# An Antibody on a Bacterial UPF0033 Domain, Mutation by Mutation

The surface covered here is a mix of greasy and charged. On one side is a strand running I77, L78, D79, V80, R81, P82, with W88 close by; on the other is a helix offering P60, V63, C64, P67, K68 and K71. It belongs to a bacterial UPF0033 domain-containing protein, and the binder is an antibody Fv. The heavy-chain mostly meets the strand, with D52 salt-bridged to R81. The light-chain lays I34, L37, F38 and L98 over the apolar ground between helix and strand.

All the structures, and every verdict on whether binding rises, falls or holds, come from computation and not from the bench.

Target sequence: MNTVLDKDVLEESERKFRAQEVDKELNLKGKVCPYTFIESMLALEDMEIGDVLRVIVDYPPAVCDVPKSLKNEGYEILDVRPVNETDWAILVKNTEFK

Starting binder, heavy-chain then light-chain: VH: QVQLQQSGAELSKPGASVKMSCKASGYTFTYFPMHWIKQRPGQGLEWIGYIDLLYPNIEYNQNFKDKATLTADKSSSTAYMELSSLTSEDSAVYYCARLAVVSGYWGQGTTLTVSS VL: DIQLTQSPSSLAVSAGDNVTMSCKSSQSFPYPDILALFLAWYQQKPGQSPKLLIYWGDTRYSGVPDRFTGSGSGTDFTLTISRVQVEDLAIYYCHQNLYGSTFGGGTKLEIK

Here is the predicted structure of the unmutated complex.
Amino acid sequence: MNTVLDKDVLEESERKFRAQEVDKELNLKGKVCPYTFIESMLALEDMEIGDVLRVIVDYPPAVCDVPKSLKNEGYEILDVRPVNETDWAILVKNTEFK
Amino acid sequence: QVQLQQSGAELSKPGASVKMSCKASGYTFTYFPMHWIKQRPGQGLEWIGYIDLLYPNIEYNQNFKDKATLTADKSSSTAYMELSSLTSEDSAVYYCARLAVVSGYWGQGTTLTVSS
Amino acid sequence: DIQLTQSPSSLAVSAGDNVTMSCKSSQSFPYPDILALFLAWYQQKPGQSPKLLIYWGDTRYSGVPDRFTGSGSGTDFTLTISRVQVEDLAIYYCHQNLYGSTFGGGTKLEIK
């Protein structure tokens, strides 16, 4: 059994499952403001118009501040919801820049 | 434009079941949960549950766990709700709604009348 | 389960009045502003589906007149309508979407 080939196949499958409904996921656990907002902006700037970014945060102020700041910048906030007791997902559609 | 088009009015007898639909357009169906809400004549809004195709998850109000069954068809962008063991208490308008933190789009409602 | 308690259940005012209605949550959270992010106000006119007025506790939805103001944090939320107009006749519901989905009992506004 080629273990390296099996590992690469598994990682690709897991990436496809997680990205099945979004174009990019950005894990910002352990980050605090303003880096949660800044890194989200940087990720969106590298994405196509219409792409959906899912941002994972575990810093409670970011749950409110990131969606509000991104909406102020012209991005479309699709949803915010808890993933578990500590982590939150923010869904953002890359629309127009200003 | 986001639109939620619900199926037509239903007239049913006690003990029967009914299945109503909510066809979504103008957005990516799987990115948002679809909620269902009951409103009896002259009464408030009562949440039934939602179906989420993204994570996925289905959640019910405890009062509706034995009454309502939520399903969806990704290929037709259509959500369904089936109500079982109908009684006169089930006579109401039923809404589907796309409820998110920054938006709330509602269907036109499906009126169900349960009479003997 | 989060219960939302609205008060008053109804009120009648004259056109041009200012009105305030309350929505109180049965639960608080470690960071009070989190519940506000999931707190909305809906307007339902007779014979119509509900329409979103306020989201994030205090932000007006597109097309909503600036006489509608949402405020509050923690467990206590308020909808204020300044210079009430005849077309504001409706039932107003608060709604939370953080844990499940809950509607308040509604506040019926009548204009004399």

Residues are numbered sequentially along each chain, not by an antibody scheme. Each variant is built on the reference, the best-ranked design up to that point.

## Light-chain Y31→D

The light-chain Y31→D substitution is predicted to reduce affinity for the target. Y31 sits in the first light-chain CDR, where its ring packs on the target's P60. The aspartate only grazes P60 and P61, and the whole pose shifts. A likely reason is that a small, charged side chain gives proline little to pack against. The reference stays as it was.

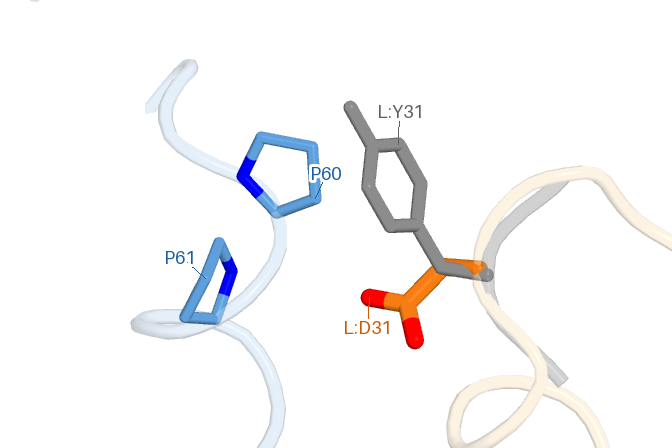
Light-chain Y31→D near target P60 and P61, with the old side chain in gray, the new one in orange and the target's residues in blue. The close-ups each come from a single predicted structure, whose polar contacts are dashed; the discussion ignores those that don't recur across predictions.

## Heavy-chain D52→G/A100→S

If D52→G/A100→S is engineered into this binder, the target is expected to find it a much looser partner. In the reference, D52 in the second heavy-chain CDR forms a salt bridge with the target's R81, while A100 in the third makes slight contact with L78 and D79. For the variant, the model settles on no dependable placement, so new contacts can't be read. Glycine has no charge to offer R81, which may explain much of the loss, but the two mutations are not separated here. The reference is kept.

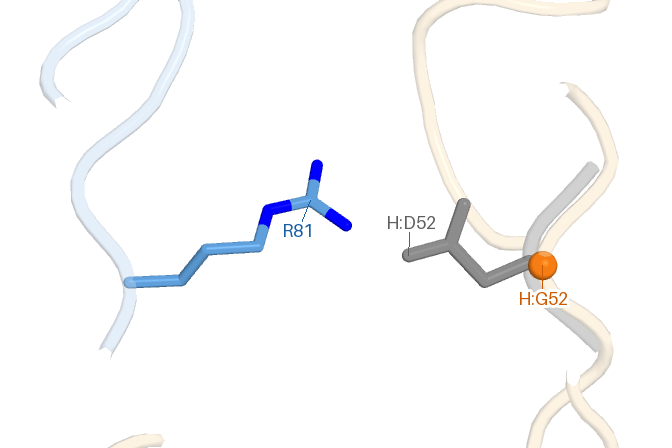
Heavy-chain D52→G at target R81, with the variant laid onto the earlier pose.

## Heavy-chain P56→D/light-chain L39→T

With P56→D/L39→T, this binder is predicted to grip the target much better. Neither original residue has a steady contact with the target. Afterwards, D56 in the second heavy-chain CDR lightly touches the target's K16, and T39 in the first light-chain CDR still touches nothing. The pose shifts, and the backbone of heavy-chain V101 gains a hydrogen bond to D79. These contacts are too modest to account for so large a gain, and credit can't be divided between the mutations. The variant becomes the new reference.

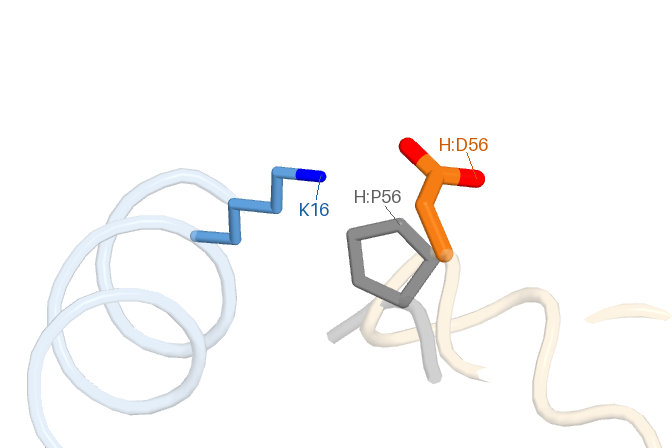
Heavy-chain P56→D near target K16, with the old binder laid onto the new pose.

## Light-chain I34→M/Y99→E

The effect of I34→M/Y99→E on binding is predicted to be negative. I34, in the first light-chain CDR, packs on the target's P60 and W88; methionine keeps both and adds V63. Y99, in the third light-chain CDR, has no steady contact before or after its change to glutamate. The listed contacts therefore don't explain the loss. The reference is unchanged.

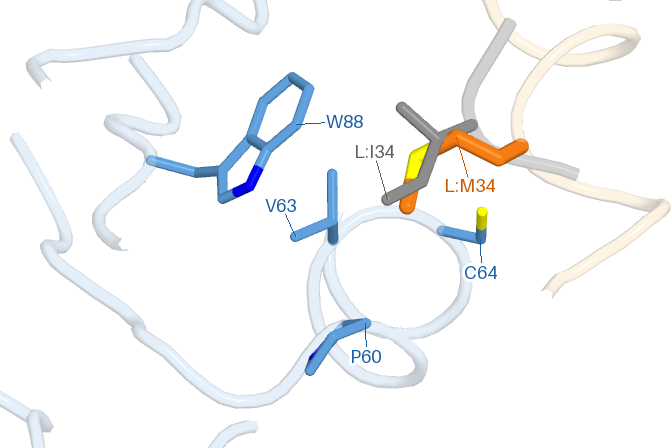
Light-chain I34→M among target P60, V63, C64 and W88.

## Heavy-chain D56→P/light-chain F38→W

Relative to the reference, modelled binding deteriorates sharply with D56→P/F38→W. The first mutation restores the starting proline and gives up the light touch on K16. The second enlarges a first-CDR aromatic that packs on the target's V80 and W88; the tryptophan instead packs on D79, and its side chain hydrogen-bonds to the backbone of V80. The binder also adopts a different pose. With both changes made at once, neither can be blamed alone. The reference stands.

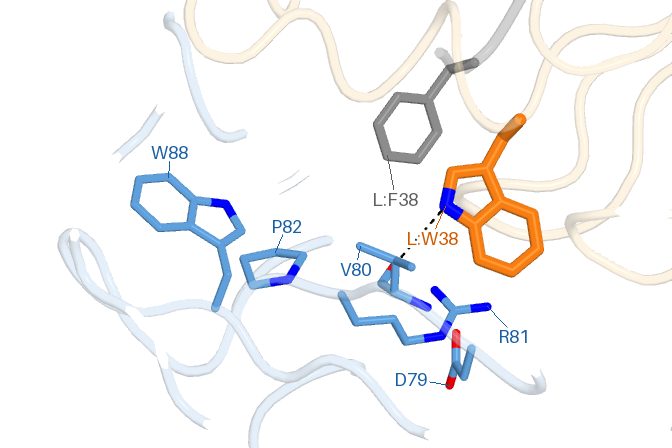
Light-chain F38→W beside target D79, V80, R81, P82 and W88.

## Heavy-chain D56→E

The D56→E substitution is predicted to be neutral with respect to affinity for the target. Glutamate has the same charge on a longer side chain, and it trades the slight touch on K16 for packing on the target's F17. Keeping the charge and polarity plausibly keeps the behavior. With no gain to carry forward, aspartate remains in the reference.

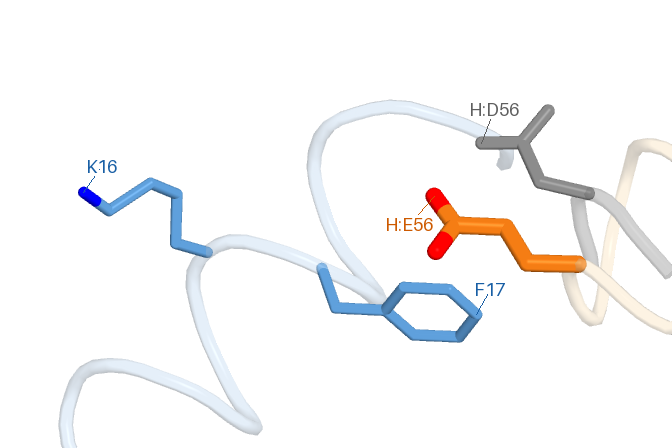
Heavy-chain D56→E near target K16 and F17.

## Heavy-chain A100→T

If A100→T is engineered into this binder, the target is expected to find it a tighter partner. In the third heavy-chain CDR, A100 packs on the target's D79. Threonine keeps that packing, and its side chain adds a hydrogen bond to the backbone of L78. Nearby, V102 gains packing on L78, while Y31 exchanges its hydrogen bond to the backbone of E21 for packing on V22. The likely benefit is a small side chain with a polar group, something alanine lacks. This variant is the new reference.

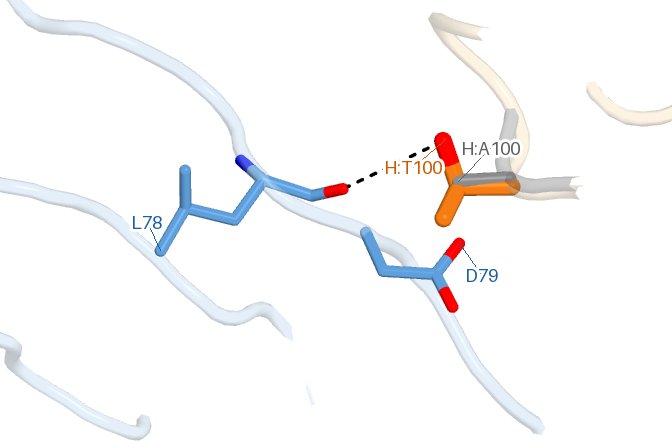
Heavy-chain A100→T at target L78 and D79.

## Heavy-chain D52→N/light-chain F38→Y

With D52→N/F38→Y, this binder is predicted to grip the target far worse. The reference has D52 salt-bridged to R81 and F38 packed on V80, P82 and W88. The variant gives no trustworthy pose, so the fate of those contacts is unknown. Asparagine is close to aspartate in size but carries no charge, so a lost salt bridge is a reasonable suspicion. Tyrosine's added hydroxyl in an apolar pocket could contribute too. The reference holds.

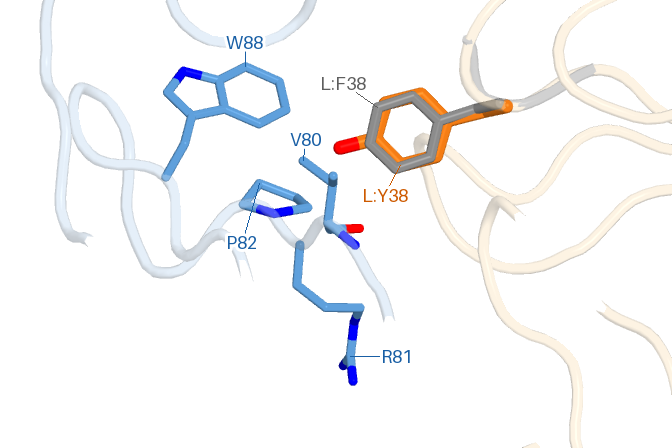
Light-chain F38→Y by target V80, R81, P82 and W88, with the variant laid onto the earlier pose.

## Heavy-chain T100→V/light-chain F38→G

The effect of T100→V/F38→G on binding is predicted to be negative. Valine resembles threonine in size and still packs on D79, but it loses the side-chain hydrogen bond to the backbone of L78. Glycine at 38 makes no steady contact, leaving V80, P82 and W88 without the phenylalanine. Light-chain L37 and L98 also lose packing, on V63 and P82 respectively. Missing apolar bulk probably matters, though the pair hides each mutation's share. The reference is retained.

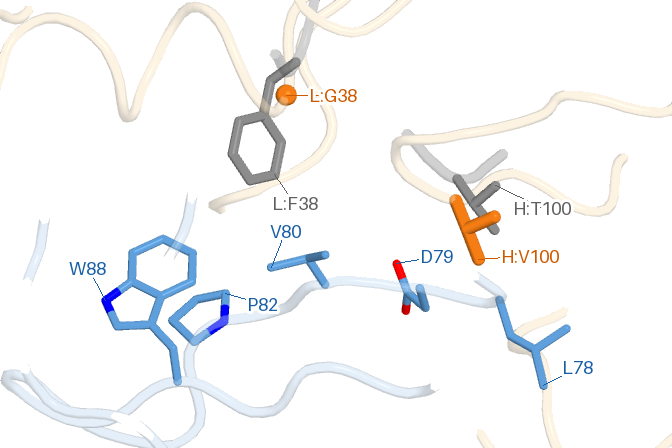
Heavy-chain T100→V and light-chain F38→G around target L78, D79, V80, P82 and W88.

## Heavy-chain V101→K

Relative to the reference, binding is predicted to deteriorate severely with V101→K. V101 lies in the third heavy-chain CDR, packing on the target's D79 and V80 while its backbone hydrogen-bonds to D79. With lysine, no reliable pose emerges. Even with acidic D79 nearby, a long charged side chain is probably a poor substitute for a compact apolar one. The reference is not replaced.

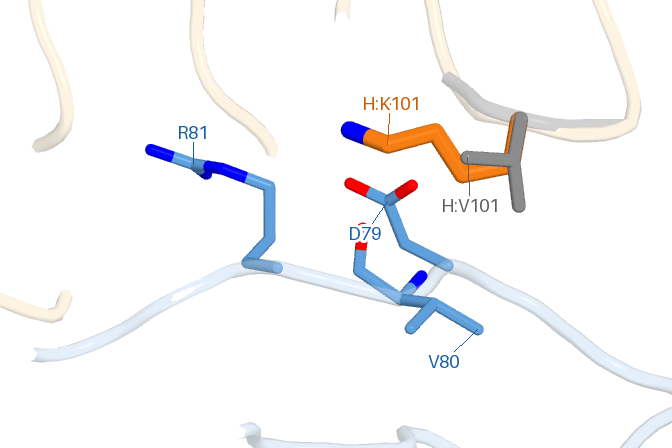
Heavy-chain V101→K at target D79, V80 and R81, with the variant laid onto the earlier pose.

## Light-chain F38→W

The F38→W substitution, now on its own, is predicted to reduce affinity for the target. Tryptophan still packs on V80 and W88, adds V63, and its side chain hydrogen-bonds to the backbone of V80, but packing on P82 is lost. The contact list looks no poorer, so the reason is unclear; the larger ring system may simply fit less well. Phenylalanine stays in the reference.

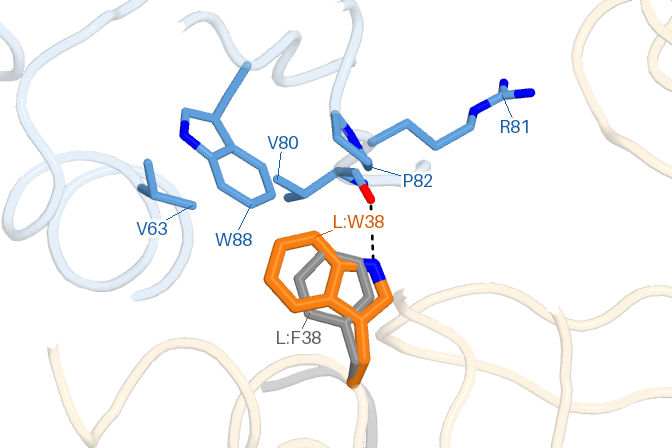
Light-chain F38→W among target V63, V80, R81, P82 and W88.

## Heavy-chain Y31→I/P33→F

If Y31→I/P33→F is engineered into this binder, the target is expected to find it an unchanged partner. Both sites are in the first heavy-chain CDR. Y31 packs on V22 and V52; isoleucine packs on E21 instead, with a backbone hydrogen bond to R81. P33 only brushes D79 and R81, whereas phenylalanine packs on R81. The D52 salt bridge to R81 disappears from the model, and Y55 gives up packing on R81 for a hydrogen bond to R54. New contacts seem to offset the lost ones. The reference remains in place.

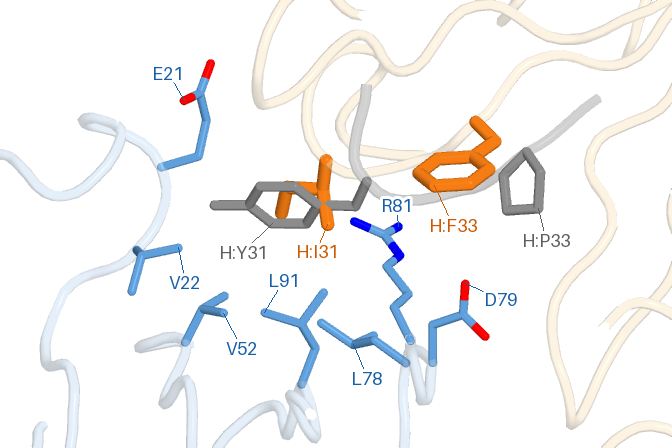
Heavy-chain Y31→I and P33→F near target E21, V22, V52, L78, D79, R81 and L91.

## Light-chain I34→Q/L98→Y

With I34→Q/L98→Y, this binder is predicted to grip the target worse. I34 packs on P60, V63 and W88, but glutamine keeps only a faint touch on W88. In the third light-chain CDR, L98 packs on P82 and W88; tyrosine preserves both and adds a hydrogen bond to W88. The polar glutamine is probably a poor match for this apolar patch, though the second mutation clouds the verdict. The reference carries on.

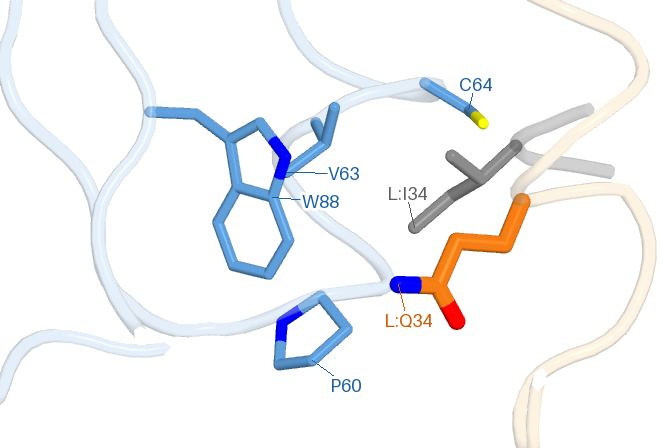
Light-chain I34→Q facing target P60, V63, C64 and W88.

## Heavy-chain L54→Y/light-chain L37→Y

The effect of L54→Y/L37→Y on binding is predicted to be strongly negative. L54, in the second heavy-chain CDR, packs on the target's Q20; tyrosine instead packs on R54 and hydrogen-bonds to E25. In the first light-chain CDR, L37 packs on V63, C64 and V80, while tyrosine holds C64, picks up K68 and loses the two valines. Less apolar packing may be part of the problem, but the mutations can't be told apart. The reference is left alone.

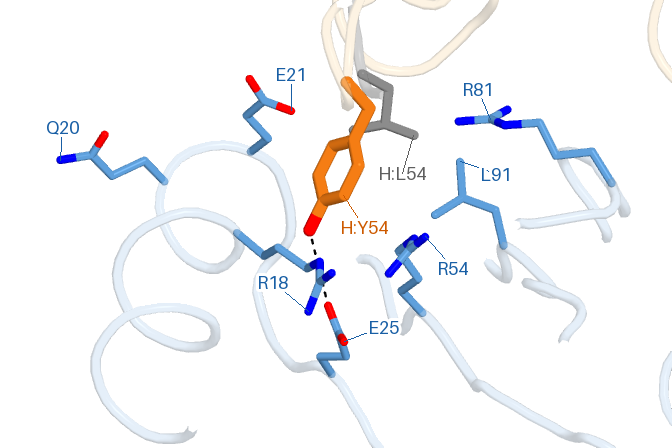
Heavy-chain L54→Y near target R18, Q20, E21, E25, R54, R81 and L91.

## Light-chain I34→V/L98→R

Relative to the reference, binding is predicted to deteriorate greatly with I34→V/L98→R. The shorter valine packs on C64 but no longer on P60, V63 or W88. Arginine at 98 still packs on W88 and loses P82. Heavy-chain T100 also drops its hydrogen bond to the backbone of L78. A smaller side chain and a charged one, both on apolar ground, plausibly weaken the fit together. The reference survives.

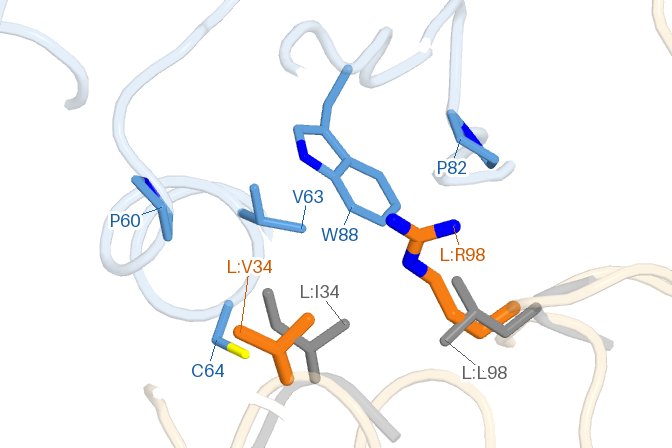
Light-chain I34→V and L98→R beside target P60, V63, C64, P82 and W88.

## Heavy-chain D56→R/light-chain L37→F

The D56→R/L37→F substitution is predicted to be neutral with respect to affinity for the target. Residue 56 has no steady contact in the current reference, and arginine makes none either. Phenylalanine at 37 keeps C64 and V80, gives up V63, and adds P67 and K68. Elsewhere, T100 loses its hydrogen bond to L78, and F38 and L98 lose packing on P82. An apolar ring may stand in for leucine well enough to balance those losses. The reference does not change.

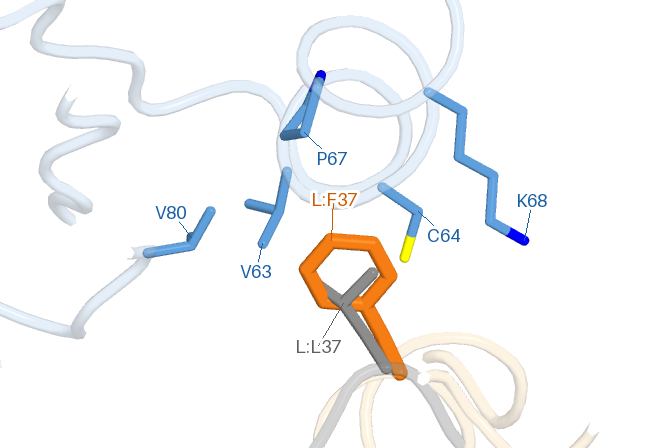
Light-chain L37→F among target V63, C64, P67, K68 and V80.

## The best design

The best-ranked design is the starting binder with heavy-chain P56→D and A100→T and light-chain L39→T. Its binding is predicted to be far better than the start's, and its modelled interface is confident.

Final binder, heavy-chain then light-chain: VH: QVQLQQSGAELSKPGASVKMSCKASGYTFTYFPMHWIKQRPGQGLEWIGYIDLLYDNIEYNQNFKDKATLTADKSSSTAYMELSSLTSEDSAVYYCARLTVVSGYWGQGTTLTVSS VL: DIQLTQSPSSLAVSAGDNVTMSCKSSQSFPYPDILALFTAWYQQKPGQSPKLLIYWGDTRYSGVPDRFTGSGSGTDFTLTISRVQVEDLAIYYCHQNLYGSTFGGGTKLEIK

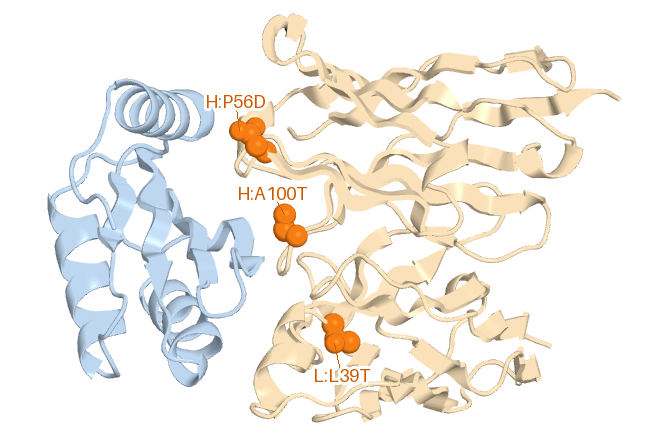
The whole final complex, with the target in pale blue, the binder in pale orange and the side chains that differ from the start as orange spheres.

## What this target wants from a binder

The predictions favor an apolar light-chain surface over P60, V63, C64, V80, P82 and W88. Position 34 does best as isoleucine: methionine, glutamine and valine all rank lower, though always alongside a second mutation. Position 38 favors phenylalanine; tryptophan loses ground even alone, while glycine and tyrosine fail in pairs. Position 37 wants apolar bulk, with leucine or perhaps phenylalanine serving. Leucine is the safest choice at 98, and an aromatic at 31 suits P60 better than an acid does.

On the heavy-chain, the predictions favor an acid at 52 facing R81. Both uncharged replacements rank far lower, but each came with a partner, and one neutral variant loses the salt bridge while keeping D52. Position 101 calls for a compact apolar residue, not lysine. Threonine at 100 is the clearest single improvement, although its hydrogen bond to L78 is absent from one variant that ranks level. At 56, aspartate and glutamate are interchangeable and arginine may be tolerated. Proline looks less favorable, but it was never compared alone.

Above all, the predictions advise against putting charge or extra polarity into the apolar center, and against assuming that more contacts mean tighter binding.